Target, a DUF305 domain-containing protein from Bradyrhizobium: MWKSLVVALPLAAVAFAGGARFGGQPAHVESHMMMSQLCGDEAPFMAENQTAMHRMMSDMDIAPSGDVDRDFSAMMIPHHRGAIAMAQAELRYGRNESLRRIAQEIIVDQQQEIAVMRLALDQPPPPATTTAALARQQEGNLP

Starting design, a 68-residue minibinder: MSRRERRLLHFIRFVIPYFRRRGADASTARRFYDFVEDQASELGGPLDPELRRAIDEFRSLVERLESD

Predicted starting complex, target first:
Amino acid sequence: MWKSLVVALPLAAVAFAGGARFGGQPAHVESHMMMSQLCGDEAPFMAENQTAMHRMMSDMDIAPSGDVDRDFSAMMIPHHRGAIAMAQAELRYGRNESLRRIAQEIIVDQQQEIAVMRLALDQPPPPATTTAALARQQEGNLP
Amino acid sequence: MSRRERRLLHFIRFVIPYFRRRGADASTARRFYDFVEDQASELGGPLDPELRRAIDEFRSLVERLESD
């Protein structure tokens, strides 16, 4: 559903000095009620997905570099991070074992795909965060 | 071998040729090896022997680059 529904902002709306005249409508109360009723017990999952979607779309909005391969990776890496975050939300809140298994596979596969894309551009992989990696970092800092 | 182990084995086998080429950067190779160890630590339990051998092969390659 592509929307170029450009919300044309008519210039007439400079009346926030008198905001009380346009405020106080119950429409925003109804909107809050609908969101609560639509989300219910899945509200934390939906919130995590909205956050992941927002970050992904923001990070995919790159400036063209003039190099297709660099731009492909610059867009695909944040796309993968978003998918990983959504899969992590399924692991946190989901109960379907088949879907949870697929979510785990998504995380592993896409972490490795991010590393391959970076390798192909002679970039280091994402930083390691496990106990083994932290111990290796501390070894490098010790005398 | 589990699916996660097979994916990591495939990744290692894909990565090793990049670091066998002339002029391979030892620091970058070490970072990819650390990524492999990080991924392996998430698997839990004893690793499949084929995967263990691939990890050992990559470590040996990295150590050789670091000594050159």

The site comprised a target helix, acidic around Glu105 and Asp109 and nonpolar around Ala115, Val116 and Leu119, and the proline-rich stretch after it. The binder met this surface with its first two helices. Below, residues numbered above 100 belong to the target, and all substitutions are in the binder. Each design was compared with its parent, the best design up to that point. All structures and binding effects were computed, not measured.

There was reason to expect that p.Val15Asn in helix 1 with p.Arg30Pro in helix 2 weakened binding. Val15 had rested on target Leu119, Arg30 had no lasting contact, and the variant could not be placed reliably. Either a polar amide beside leucine or a proline within a helix could have been responsible.

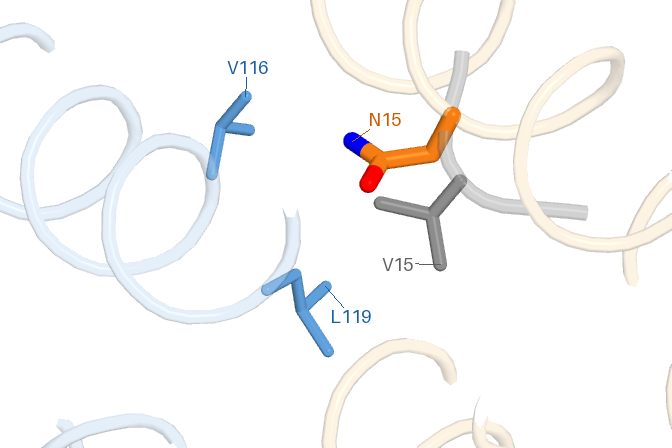
Binder p.Val15Asn near target Val116 and Leu119, with the old side chain gray, the new one orange and target residues blue. The close-ups each come from a single predicted structure, whose polar contacts are dashed; the description keeps to bonds found in a majority of the models.

The design with p.Arg3Tyr in helix 1 and p.Thr28Tyr in the loop was predicted to bind better, and became the parent. Tyr3 traded arginine's salt bridges to target Glu105 and Asp109 for packing on both and a hydrogen bond to Asp109. Where threonine had been unengaged, Tyr28 hydrogen-bonded to Asp122 and lay against Gln123. The binder also shifted, and neither substitution could be credited alone.

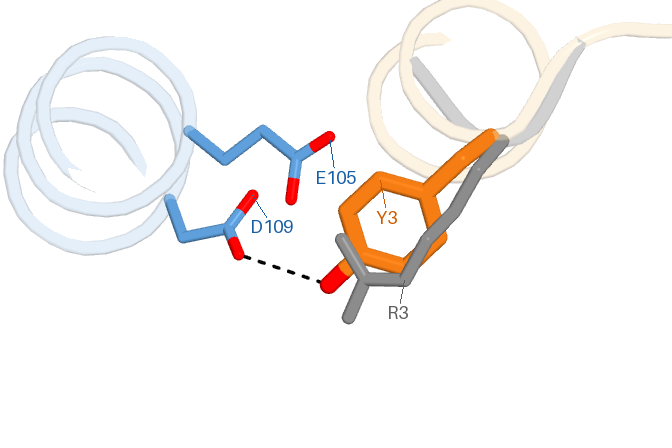
Binder p.Arg3Tyr with target Glu105 and Asp109.

Carrying p.Tyr18His and p.Phe19Tyr in helix 1, the modelled complex appeared more stable than the parent's, and both were kept. His18 gave up tyrosine's contacts with target Gln123, Pro125 and Pro126, but stayed on Leu119 and hydrogen-bonded to Asp122. Tyr19 settled against Leu119, which phenylalanine had only grazed. These gains may have outweighed the losses as the binder repositioned.

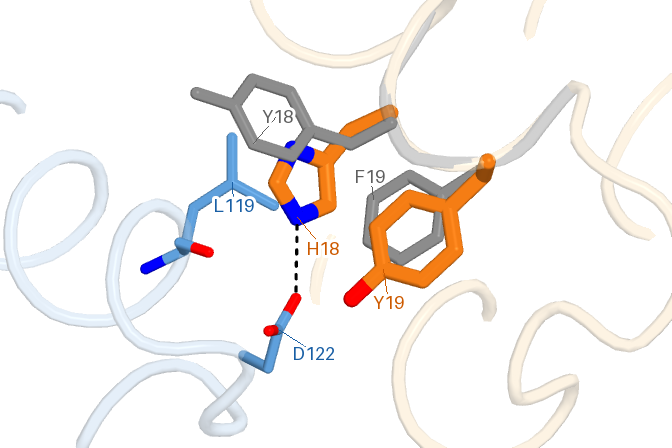
Binder p.Tyr18His and p.Phe19Tyr with target Leu119 and Asp122.

Benchmarked against the parent, p.Phe11Leu in helix 1 ranked lower for predicted binding. Phe11 had spanned target Gln112, Ala115 and Val116, whereas leucine reached only Gln112, suggesting that this nonpolar patch needed the larger ring.

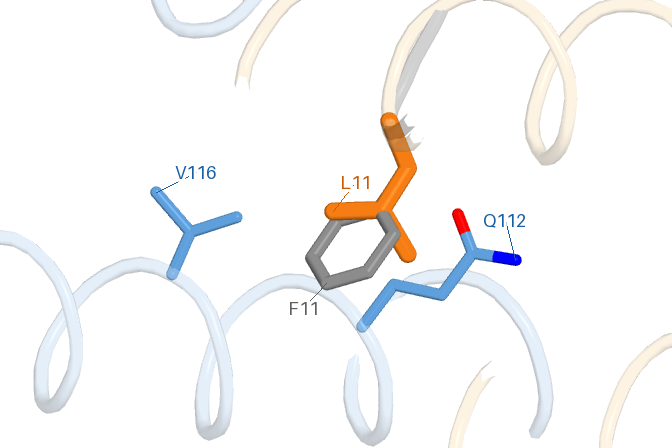
Binder p.Phe11Leu with target Gln112 and Val116.

The p.Tyr3Arg and p.His18Phe design showed reduced computed binding. Arg3 regained its salt bridges but lacked tyrosine's packing. Phe18 remained on target Leu119 but had no donor for the hydrogen bond to Asp122. Either loss may have mattered.

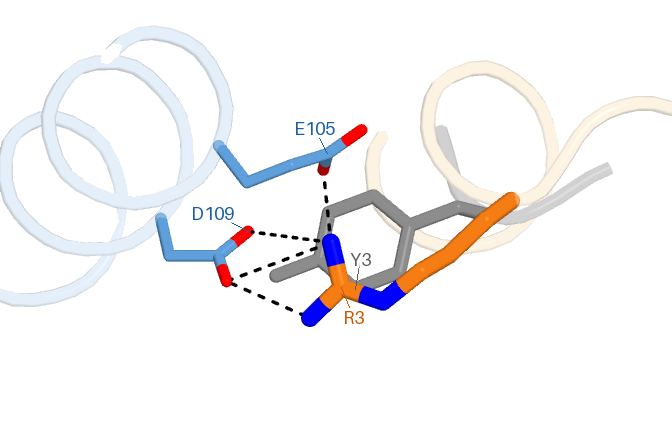
Binder p.Tyr3Arg with target Glu105 and Asp109.

Together, p.Tyr3Pro and p.Phe35Leu were expected to make binding far weaker. Tyr3 had engaged the target's acidic patch, and Phe35 in helix 2 had covered Gln111, Gln112 and Ala115. No dependable arrangement emerged for the variant, so the costs of removing each ring could not be separated.

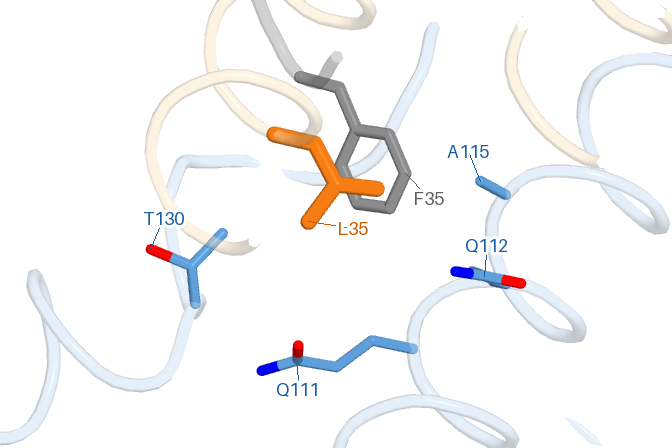
Binder p.Phe35Leu with target Gln111, Gln112, Ala115 and Thr130.

The design combining p.Phe35Gln and p.Ser41Asp in helix 2 was predicted to bind far worse, and its position on the target was uncertain. Ser41 had made no persistent contact, which pointed toward the loss of Phe35's aromatic surface, although the added charge could have contributed.

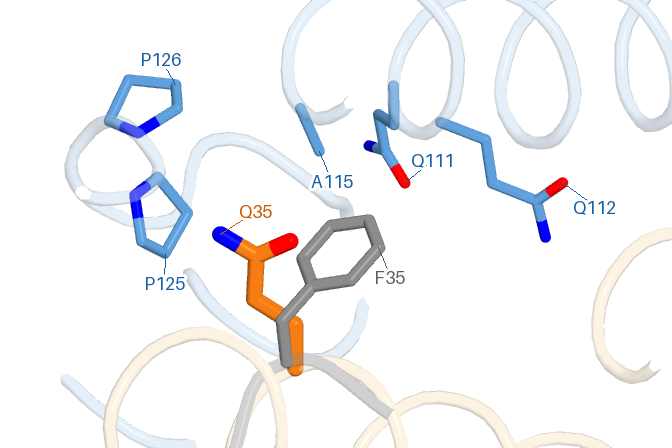
Binder p.Phe35Gln with target Gln111, Gln112, Ala115, Pro125 and Pro126.

With p.Val15Asp, the modelled complex appeared far less stable than the parent's. Valine had only brushed target Leu119. Aspartate lay against Val116 in a shifted complex, where binder Phe11 lost Gln112 and Phe14 lost Val116 and Leu119. This nonpolar surface probably disfavored polar groups, consistent with the earlier design containing Asn15.

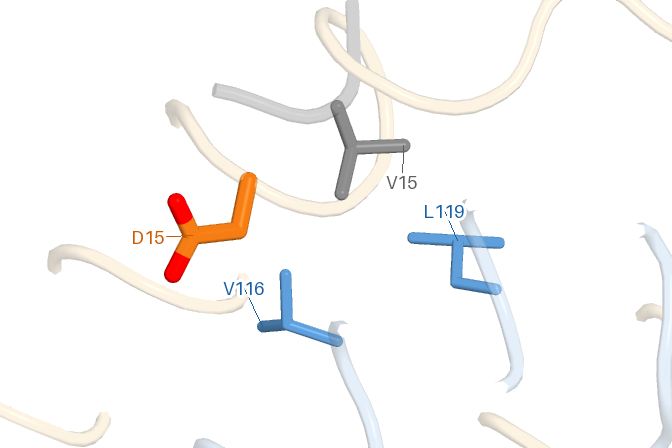
Binder p.Val15Asp with target Val116 and Leu119.

Against the parent, p.Leu8Phe in helix 1 with p.Gln39Gly in helix 2 ranked lower for predicted binding. Position 8 skimmed target Gln112 with either side chain, while glycine removed Gln39's hydrogen bonds to Gln111 and Gln112. That loss, perhaps with a looser helix, seemed the likelier cause.

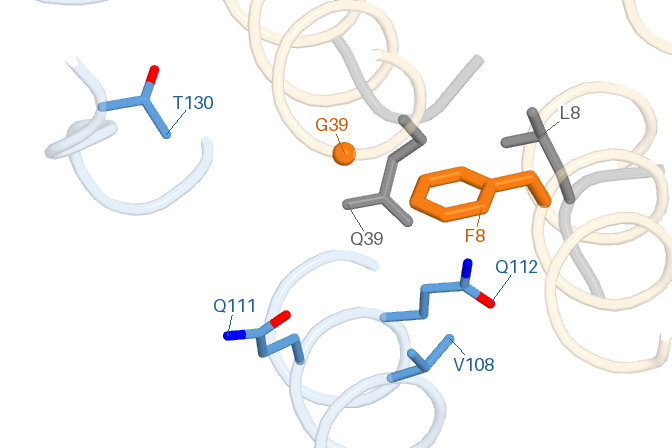
Binder p.Gln39Gly and p.Leu8Phe with target Val108, Gln111, Gln112 and Thr130.

The p.Tyr19Val and p.Asp38Gln design showed greatly reduced computed binding. The short Val19 no longer held target Leu119. In helix 2, Asp38's salt bridge to Arg136 gave way to glancing contacts with Ala128, Thr129 and Ala132. Packing and charge pairing were lost together, leaving their shares unresolved.

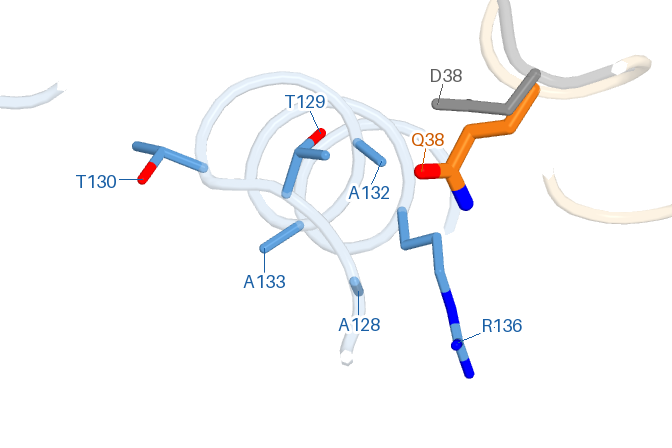
Binder p.Asp38Gln with target Ala128, Thr129, Ala132 and Arg136.

There was reason to expect that p.Arg4Phe in helix 1 strengthened binding, and it was carried forward. Arginine had packed only on target Val108, whereas phenylalanine also reached Arg101, Gln104 and Glu105. The ring probably suited the carbon-rich stems of these polar side chains.

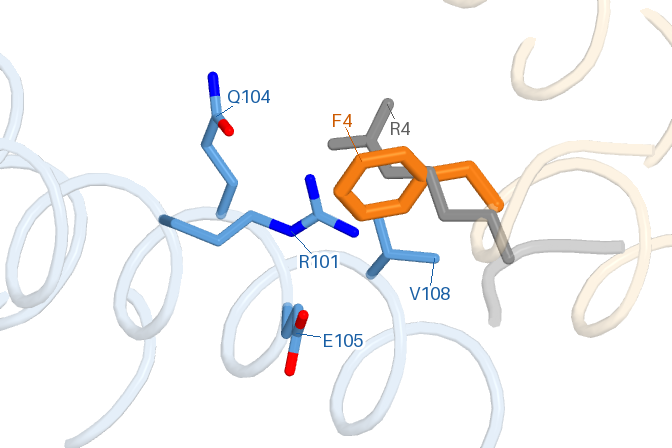
Binder p.Arg4Phe with target Arg101, Gln104, Glu105 and Val108.

The p.Asp38Ala design was predicted to bind about equally, and the parent was retained. In this parent, Asp38 only grazed target Thr129. Alanine rested on Ala132, and binder Glu42 gained a salt bridge to Arg136, so the charge at position 38 seemed dispensable here.

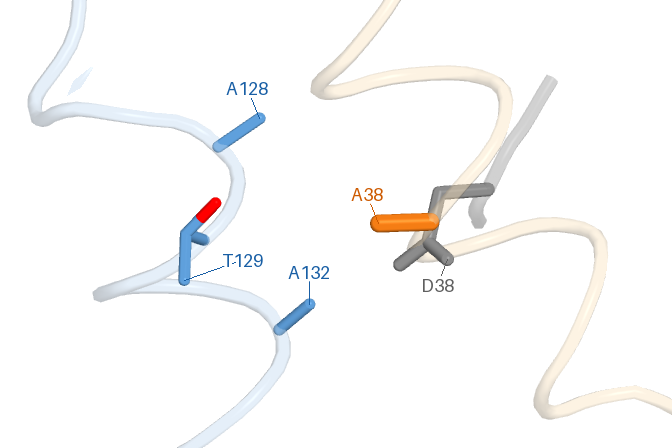
Binder p.Asp38Ala with target Ala128, Thr129 and Ala132.

Carrying p.Phe14Ile in helix 1 and p.Arg31Ala in helix 2, the modelled complex appeared more stable, and this design became the parent. Ile14 kept target Val116 but lost Leu119, and Ala31 kept Pro125 but lost Pro124. Binder His18 gained a hydrogen bond to the Leu119 backbone, while Asp25 came near the like-charged Asp122. Smaller side chains may have allowed a closer fit, though the contacts did not clearly explain the gain.

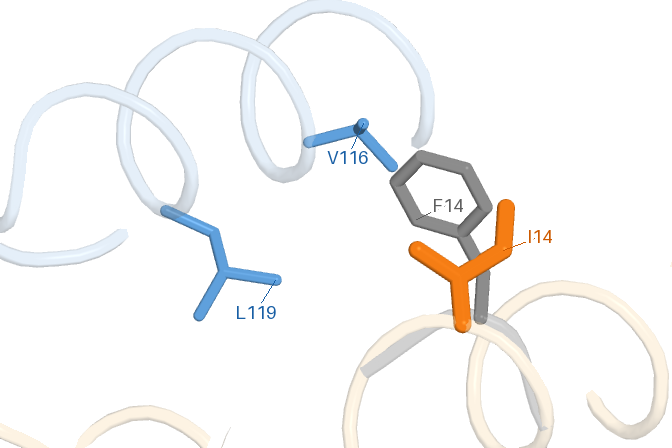
Binder p.Phe14Ile with target Val116 and Leu119.

Compared with the parent, p.Phe32Leu in helix 2 ranked far lower for predicted binding. Phe32 had bridged Ala115 and Leu119 on the target helix and Pro124 and Pro125 on the adjoining loop. The variant had no well-defined placement, suggesting that hydrophobicity alone could not replace the ring.

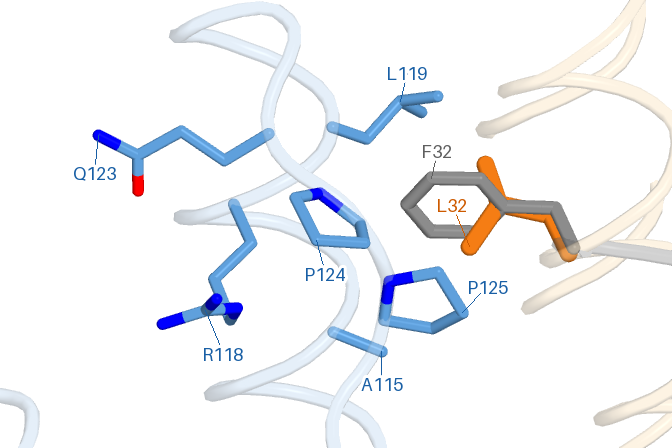
Binder p.Phe32Leu with target Ala115, Leu119, Pro124 and Pro125.

The design with p.Arg7Val in helix 1 showed reduced computed binding. Val7 met target Val108 and Gln112 and hydrogen-bonded to the latter through its backbone. This apparently did not repay the loss of arginine's salt bridge to Asp109 and of binder Phe4's contacts with Arg101, Gln104 and Glu105.

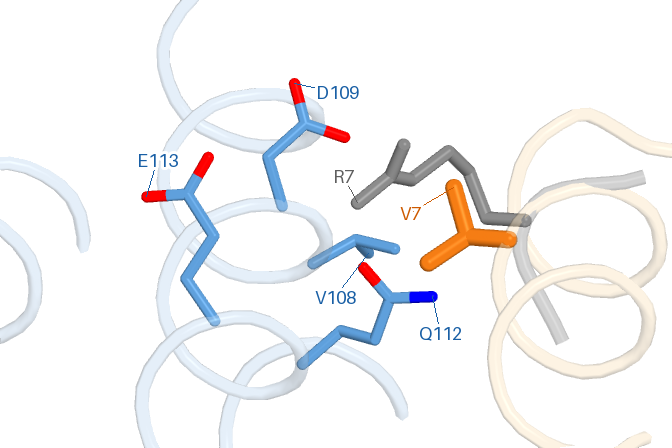
Binder p.Arg7Val with target Val108, Asp109, Gln112 and Glu113.

Pairing p.Phe4Arg with p.Asp25Lys in the loop was expected to weaken binding. Position 4 fell back to target Val108 alone, undoing an earlier gain. Lys25 removed the like-charge pairing with Asp122 but formed no lasting contact, and binder His18 lost its bond to the Leu119 backbone. Any electrostatic relief appeared insufficient.

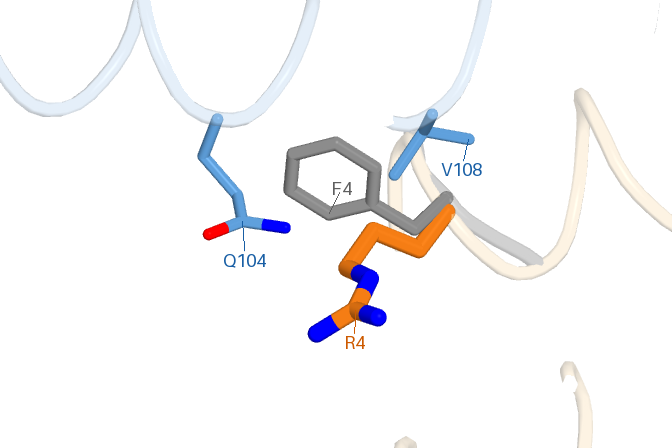
Binder p.Phe4Arg with target Gln104 and Val108.

The p.Phe4Leu and p.Arg7Lys design was predicted to bind worse. Leu4 retained target Glu105 and Val108 but missed Arg101 and Gln104. Lys7 only brushed Asp109 and Gln112, without a salt bridge. Preserving hydrophobicity and charge seemed inadequate without the original reach and shape.

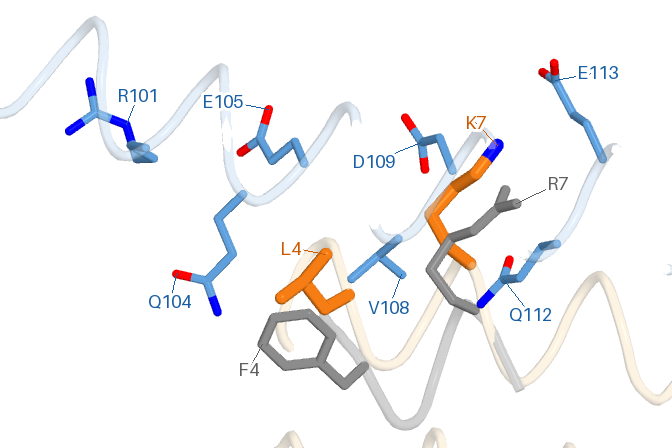
Binder p.Phe4Leu and p.Arg7Lys with target Arg101, Gln104, Glu105, Val108, Asp109 and Gln112.

With p.Phe4Pro and p.Tyr28Val, the modelled complex appeared far less stable than the parent's. Pro4 kept only target Val108, and Val28 scarcely reached Gln123 and Pro124, which tyrosine had covered along with Asp122. Binder Ile14 also left Val116, and His18 lost its bond to the Leu119 backbone. Removing rings at both ends may have loosened the whole interface.

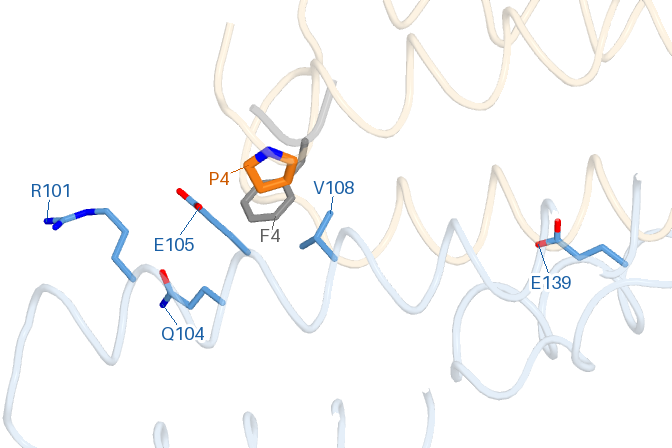
Binder p.Phe4Pro with target Arg101, Gln104, Glu105 and Val108.

Benchmarked against the parent, p.Phe32Val ranked far lower for predicted binding, and the binder could not be positioned with confidence. Like leucine, valine probably lacked the broad, flat surface that had linked target Ala115 and Leu119 with Pro124 and Pro125.

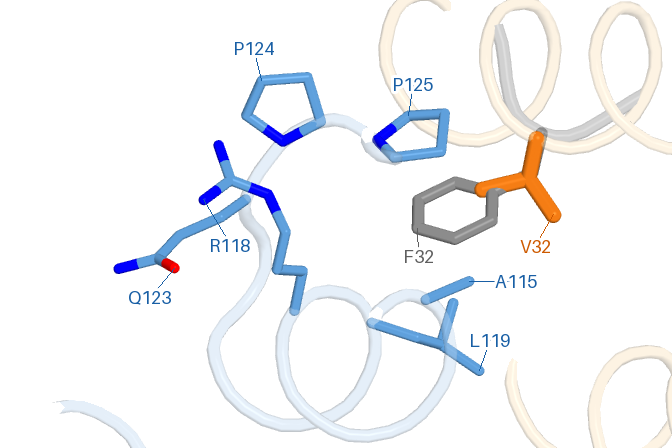
Binder p.Phe32Val with target Ala115, Leu119, Pro124 and Pro125.

The best design overall carried p.Arg3Tyr, p.Arg4Phe, p.Phe14Ile, p.Tyr18His, p.Phe19Tyr, p.Thr28Tyr and p.Arg31Ala. It was predicted to bind far better than the starting design, through a confidently modelled interface.

Final design: MSYFERRLLHFIRIVIPHYRRRGADASYARAFYDFVEDQASELGGPLDPELRRAIDEFRSLVERLESD

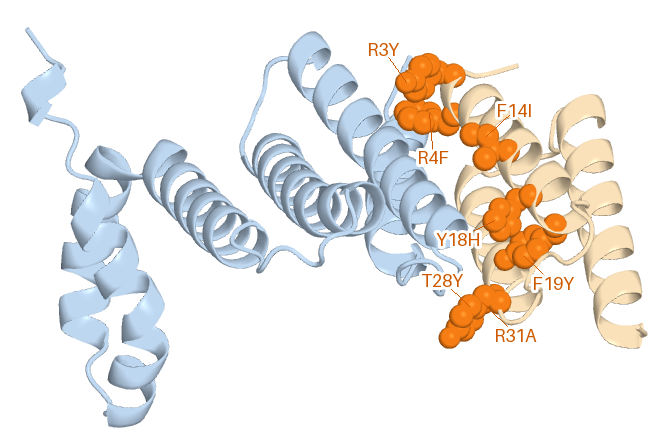
The final complex, with the target pale blue, the binder pale orange and side chains that differ from the start as orange spheres.

The predictions favored a binder that laid aromatic rings along the target helix and its adjoining loop: Phe4 around Val108, Phe11 over Ala115 and Val116, and especially Phe32 between Leu119 and the prolines. They also favored Arg7 opposite target Asp109 and the nonpolar Val15 beside Leu119. Paired substitutions gave less direct support for aromatic Tyr19, Tyr28 and Phe35, and for hydrogen bonds from Tyr3, His18 and Gln39 to target Asp109, Asp122 and Gln112, respectively. Smaller side chains suited binder positions 14 and 31 when introduced together, and position 38 tolerated alanine. The predictions disfavored replacing the principal rings with aliphatic side chains, shortening Arg7 and placing a polar or charged group at position 15. Every design that put proline or glycine into a helix also fared worse, although each carried another substitution.